# Substitutions in a minibinder against a DUF3617 family protein

The target was a DUF3617 family protein from Pseudomonadota.

Target sequence: MQVRNVVRAMIAGLAATGGLAAAAPAGAPTLAALARIEPGEWQFKALDSDAPPRSICIADARPLIQFGHGNAQCQHKVLVDDANVARVTYVCPGTGHGQTSVKVATQRNFNLETQGILSGAPFDEQYEARRVGDCAAGVARLK

Starting binder sequence: DEFYKGFDLDDPFDFALVHFLYAIKRGDKDDIKMVMKLSKRMGLSKEELEEIFEYIQELFKEEPDSEALKFAIELFKSN

A model of the two together, with the target as the first chain:
Amino acid sequence: MQVRNVVRAMIAGLAATGGLAAAAPAGAPTLAALARIEPGEWQFKALDSDAPPRSICIADARPLIQFGHGNAQCQHKVLVDDANVARVTYVCPGTGHGQTSVKVATQRNFNLETQGILSGAPFDEQYEARRVGDCAAGVARLK
Amino acid sequence: DEFYKGFDLDDPFDFALVHFLYAIKRGDKDDIKMVMKLSKRMGLSKEELEEIFEYIQELFKEEPDSEALKFAIELFKSN
Repeated sequence: MQVRNVVRAMIAGLAATGGLAAAAPAGAPTLAALARIEPGEWQFKALDSDAPPRSICIADARPLIQFGHGNAQCQHKVLVDDANVARVTYVCPGTGHGQTSVKVATQRNFNLETQGILSGAPFDEQYEARRVGDCAAGVARLK
Repeated sequence: DEFYKGFDLDDPFDFALVHFLYAIKRGDKDDIKMVMKLSKRMGLSKEELEEIFEYIQELFKEEPDSEALKFAIELFKSN
């Protein structure tokens, strides 16, 4: 594979790959699986942690694709757009990059898997999210 | 620090390689352990991981005593 030839080749330059010229997309992409996620209060349980679930209020599920990067301006590339699965690679110049997979089991249950680099530090996070109802007052909103 | 430039982040091999570079450069052993678990979950074979570490060792040949690199190699061999 051409990627593996990097181990034996002295290629370090950035070819104009990634298509970073130009117009940032007018917001996060619309993906079929994300459209199935009901607005409301969701409890996120980290799968590799004893931490209790935390509540997040979801009105728009699209920010899930760069979960943890907040309102950073990122370029997105859709790898999977399926009725049950959304997978996106993203690059946020100056702050990081990553890949997120959202696997929607039901309109009230999804798994989120996200890994990447944030401010030079690697992360790898996995959540199960369950909808618990309408958003309570004071619950942080998904951004 | 533009390690990800020139790599195809859509490719599991390149994604893992870039993550190892960031973890090793930071020198944080917990990050290195996390990236090792991530690379296996992404489906990289032992042969692909060997190729990644061969590349990283070439990049670090000017730093022959990197403790982080030595730790990462030992972790790989113990798995």

All structures and effects on binding described here were computed predictions, not laboratory measurements.

## The first and third helices

Isoleucine in place of Phe13, phenylalanine in place of Tyr22 and methionine in place of Glu51 together ranked far lower than the starting binder. Phe13 and Glu51 had both lain against target Arg4, Glu51 forming a salt bridge, while Tyr22 had rested on target Ile117 and Gly120. The mutant could not be placed reliably on the target, and no single substitution could be blamed.

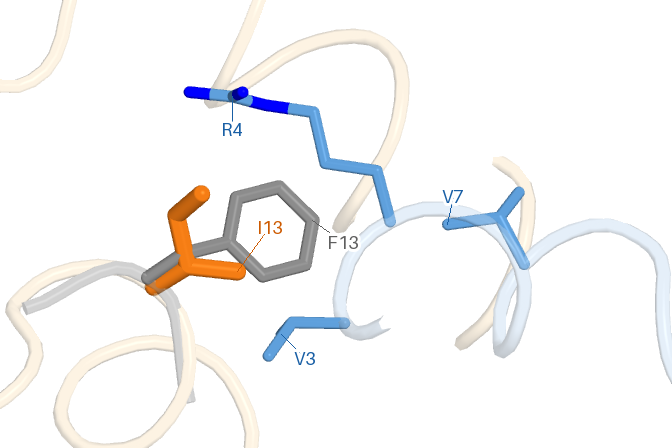
Isoleucine (orange) in place of Phe13 (gray), with the mutant overlaid on the earlier pose near target Val3, Arg4 and Val7 (blue). In every panel, a dashed line is a polar contact in that particular model; a bond that most other predictions lack is treated as absent in the text.

Proline in place of Glu48, in the third helix, was predicted to be neutral. The salt bridge to target Arg4 disappeared with nothing replacing it, which suggested that it had contributed little.

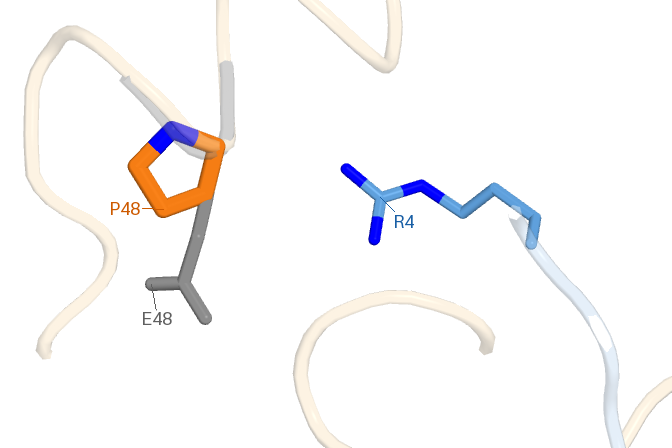
Proline in place of Glu48, with target Arg4.

With aspartate in place of Phe13, the mutant scored level with the starting binder. The pose shifted, and binder positions 13 and 48 both lost hold of target Arg4. That arginine again looked dispensable, and the parent sequence stayed unchanged.

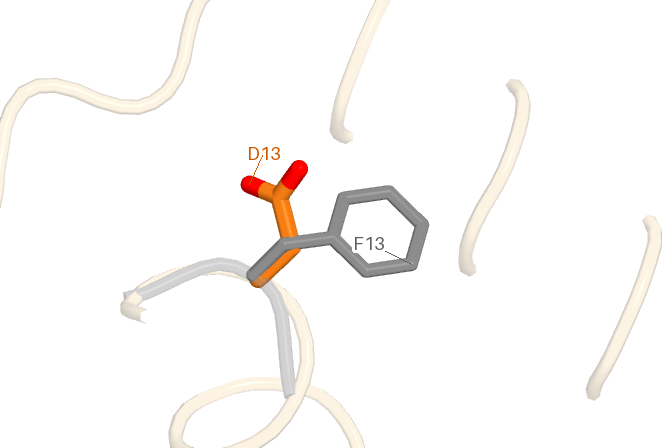
Aspartate in place of Phe13, with the old binder overlaid on the new pose.

Isoleucine in place of Ala16 ranked higher, and this mutant became the parent sequence. Neither side chain made a lasting contact with the target, and binder Glu48 lost its salt bridge to target Arg4, so the contacts did not explain the gain. The larger hydrophobic group may have improved packing around the first helix.

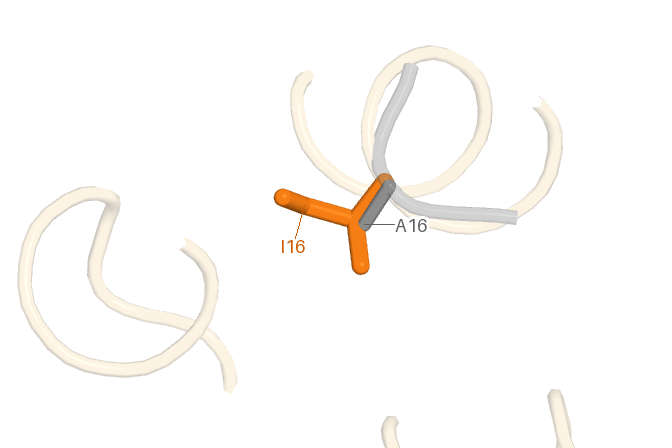
Isoleucine in place of Ala16, with no target residue near enough to draw.

Serine in place of Asp14, glutamine in place of Tyr22 and lysine in place of Met34 were jointly expected to reduce affinity sharply. In the parent sequence, Asp14 had paired with target Arg8, Tyr22 had covered target Ile117 and Gly120, and Met34, on the second helix, had lain across target Pro122, Phe123 and Asp124. No dependable pose emerged for the mutant. Polar side chains plausibly suited those largely nonpolar patches poorly, although the substitutions were not tested separately.

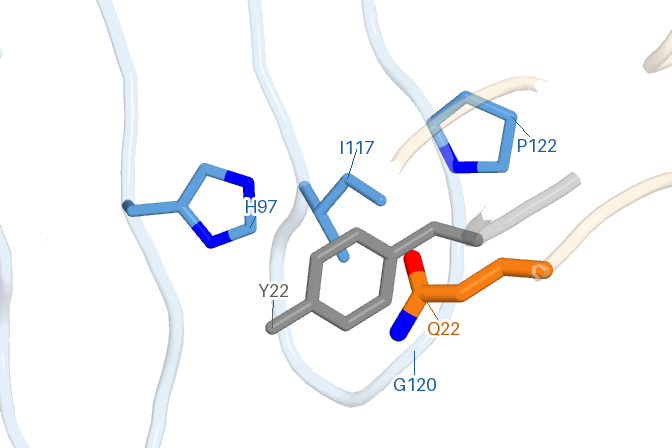
Glutamine in place of Tyr22, with target His97, Ile117, Gly120 and Pro122.

## The N-terminal loop and the helices beyond it

Serine in place of Asp10 left the ranking about the same and was set aside. The aspartate, in the loop before the first helix, had made a salt bridge to target Lys77 and a hydrogen bond to target Thr89. Serine hydrogen-bonded to Lys77 instead and still fitted against it and target Leu79, while binder Tyr22 gained contact with target His97. A negative charge seemed unnecessary here.

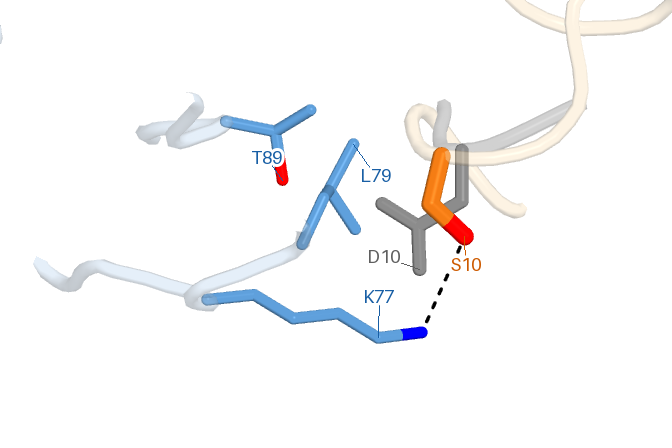
Serine in place of Asp10, with target Lys77, Leu79 and Thr89.

Lysine in place of Leu49 was predicted to be neutral and was not kept. Although the pose moved, this third-helix position had no persistent target contact with either side chain.

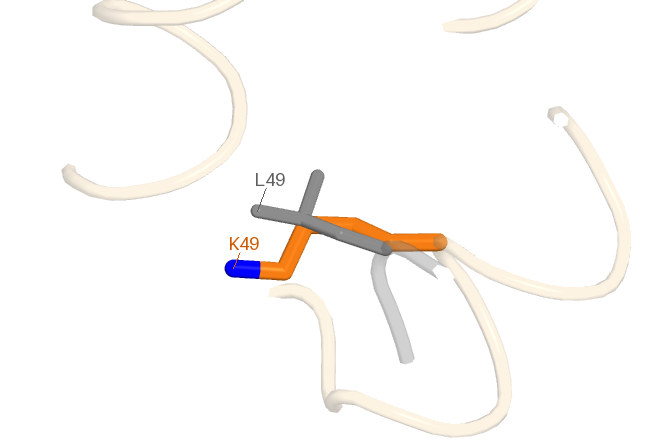
Lysine in place of Leu49, with no target residue near enough to draw.

Tryptophan in place of Asp10 scored far below the parent sequence, and no convincing pose was found. Aspartate and serine had both fitted against the target strand bearing Lys77 and Leu79. The bulky indole probably could neither fit there nor reproduce their polar contact with the lysine.

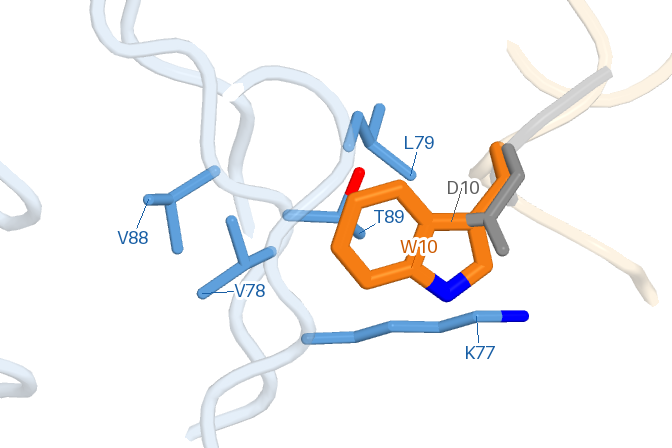
Tryptophan in place of Asp10, overlaid on the earlier pose beside target Lys77, Val78, Leu79, Val88 and Thr89.

Phenylalanine in place of His19 ranked alongside the parent sequence, which was retained. From the first helix, histidine had touched target Gly116 and Ile117 and hydrogen-bonded to the Gly116 backbone. In a shifted pose, phenylalanine gave up that bond but also reached target Gln115 and Pro122, and binder Tyr22 met target His97. Broader packing may have offset the lost bond.

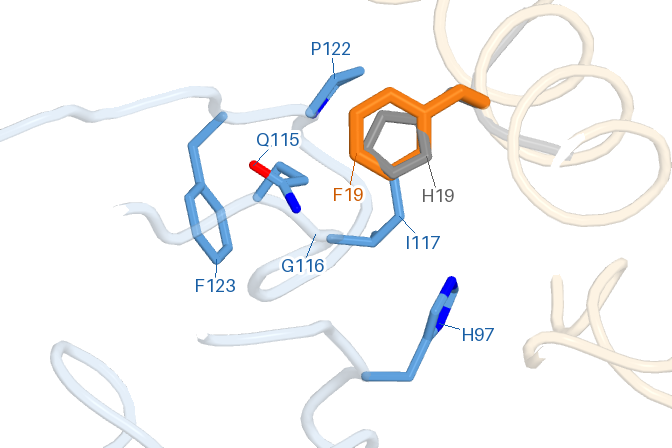
Phenylalanine in place of His19, with target His97, Gln115, Gly116, Ile117, Pro122 and Phe123.

Threonine in place of Asp11 made no appreciable difference to the score and was not adopted. It removed a salt bridge from the binder's loop to target Arg8, another sign that the target's N-terminal arginines mattered little.

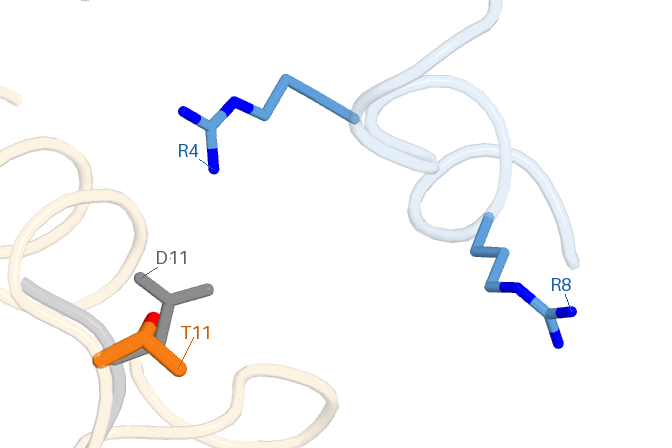
Threonine in place of Asp11, with target Arg4 and Arg8.

A mutant combining serine in place of Asp10, tyrosine in place of Phe60 and lysine in place of Phe71 was superior by the score, and all three substitutions entered the parent sequence. Ser10 again hydrogen-bonded to target Lys77, which now also formed a salt bridge with binder Asp8, and binder Tyr22 gained contact with target His97. Positions 60 and 71, in the binder's third and fourth helices, had no stable target contact before or after. Since serine alone had been neutral, the gain presumably involved one or both of the other substitutions, perhaps through the binder's fold.

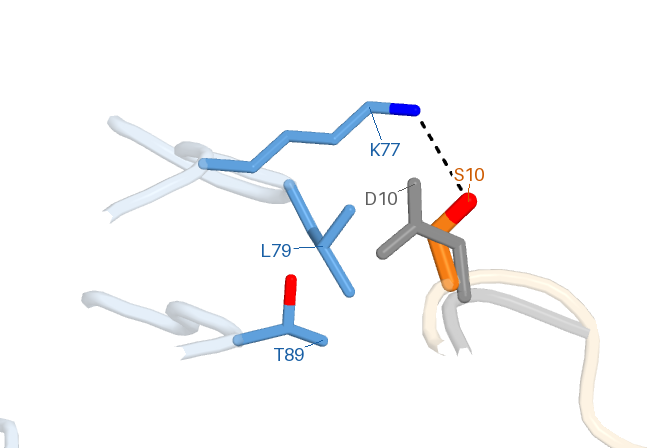
Serine in place of Asp10 in the combined mutant, with target Lys77, Leu79 and Thr89.

## The first helix against the target's strands

Tryptophan in place of Phe15 was predicted to be strongly deleterious. Phenylalanine had sat on target Gly98, Gln99 and Gln115. Tryptophan kept those neighbours, added target His97 and Gly116, and hydrogen-bonded to Gln115, but the pose shifted. The larger ring may have displaced the helix from a better fit, so added contacts were no guarantee of a higher rank.

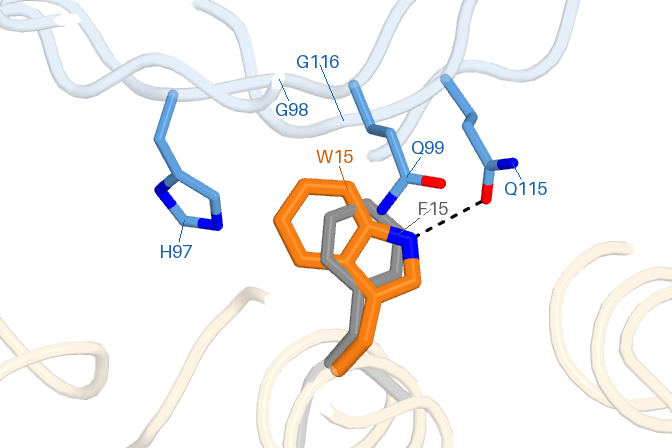
Tryptophan in place of Phe15, with target His97, Gly98, Gln99, Gln115 and Gly116.

Phenylalanine in place of His19, tried on the updated parent sequence, was expected to enhance affinity and was carried forward. The hydrogen bond to target Gly116 was again lost, but the ring now spanned target Gly116, Ile117, Pro122 and Phe123, and binder Arg26 also reached Pro122. Such a nonpolar patch is a natural partner for a phenyl ring. The same substitution had earlier been neutral and had not reached Phe123, so its benefit apparently depended on the intervening substitutions.

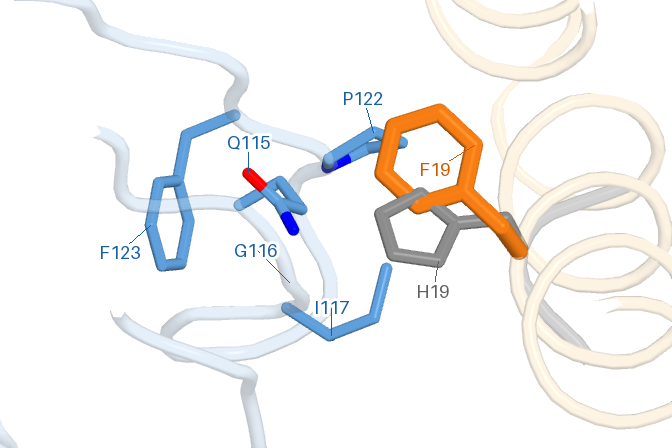
Phenylalanine in place of His19, with target Gln115, Gly116, Ile117, Pro122 and Phe123.

## The second helix and the periphery

Leucine in place of Lys40, lysine in place of Leu49 and serine in place of Asp65 gave a mutant that was inferior by the score. None of these positions, in the second helix, third helix and a loop respectively, engaged the target steadily before or after, yet binder Phe19 lost contact with target Phe123. The effect was probably indirect. Lys49 alone had been neutral in an earlier parent sequence, which pointed tentatively to the other substitutions or the combination.

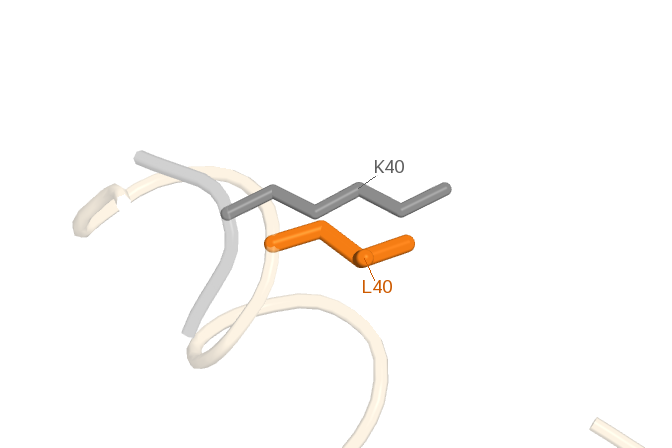
Leucine in place of Lys40, with the old binder overlaid on the new pose.

Aspartate in place of Glu2, leucine in place of Ser10 and glutamine in place of Leu38 together scored far below the parent sequence, with no reliable placement on the target. Glu2 had hydrogen-bonded to the backbone of target Gly94, Ser10 had bonded to target Lys77, and Leu38 had leaned on target Gln115 from the second helix. A larger hydrophobic residue at position 10 recalled the tryptophan mutant there, but any of the three could have contributed.

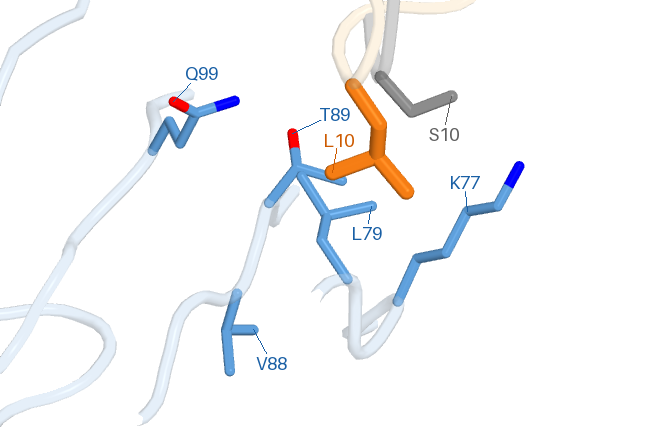
Leucine in place of Ser10, overlaid on the earlier pose beside target Lys77, Leu79, Val88, Thr89 and Gln99.

Alanine in place of Ser78 was predicted to be neutral and was not kept. This fourth-helix position made no sustained target contact in either form.

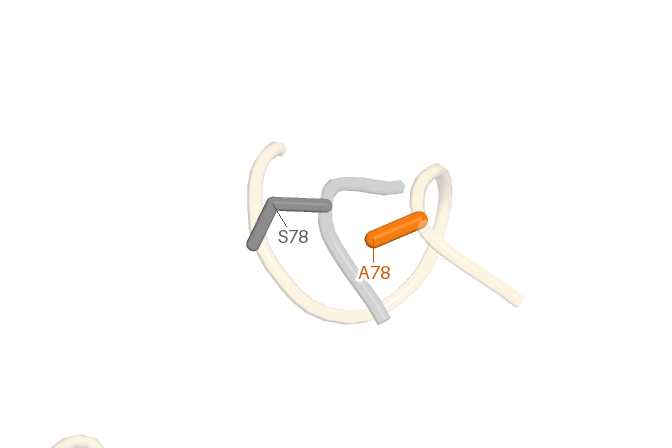
Alanine in place of Ser78, with no target residue near enough to draw.

## The whole interface

The best design carried Ser10, Ile16, Phe19, Tyr60 and Lys71. It ranked far higher than the starting binder, and its interface was predicted with confidence.

Final binder sequence: DEFYKGFDLSDPFDFILVFFLYAIKRGDKDDIKMVMKLSKRMGLSKEELEEIFEYIQELYKEEPDSEALKKAIELFKSN

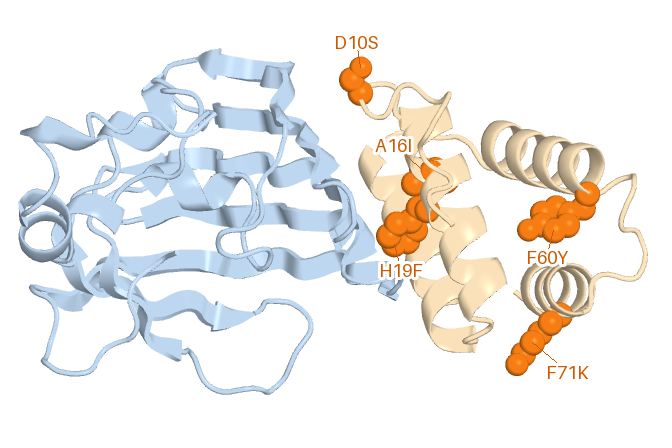
The final complex, with the target pale blue, the binder pale orange and the side chains that differ from the start as orange spheres.

The predictions favored an aromatic face on the binder's first helix: Phe15 on target Gly98, Gln99 and Gln115, Phe19 on the nonpolar patch around target Ile117, Pro122 and Phe123, and Tyr22 beside target His97 and Ile117. Isoleucine was preferred to alanine at binder position 16, apparently as indirect support. In the binder's loop, they favored a small polar residue at position 10 facing target Lys77, with Asp8 pairing with that lysine and Tyr4 and Leu9 resting on target His97.

The second helix supplied hydrophobic Met34 against target Pro122 and Phe123, and Leu38 against target Gln115. It also offered positive charges, Lys37 for target Asp48 and Arg41 for target Glu113 and Asp124, although none of these binder positions was tested alone.

The predictions argued against tryptophan at binder position 10 or 15 and, less certainly, against polar replacements for Tyr22, Met34 and Leu38. Salt bridges to the target's N-terminal arginines appeared expendable. What they favored was a close fit of moderately sized aromatic rings on the target's strands, flanked by complementary polar and charged side chains.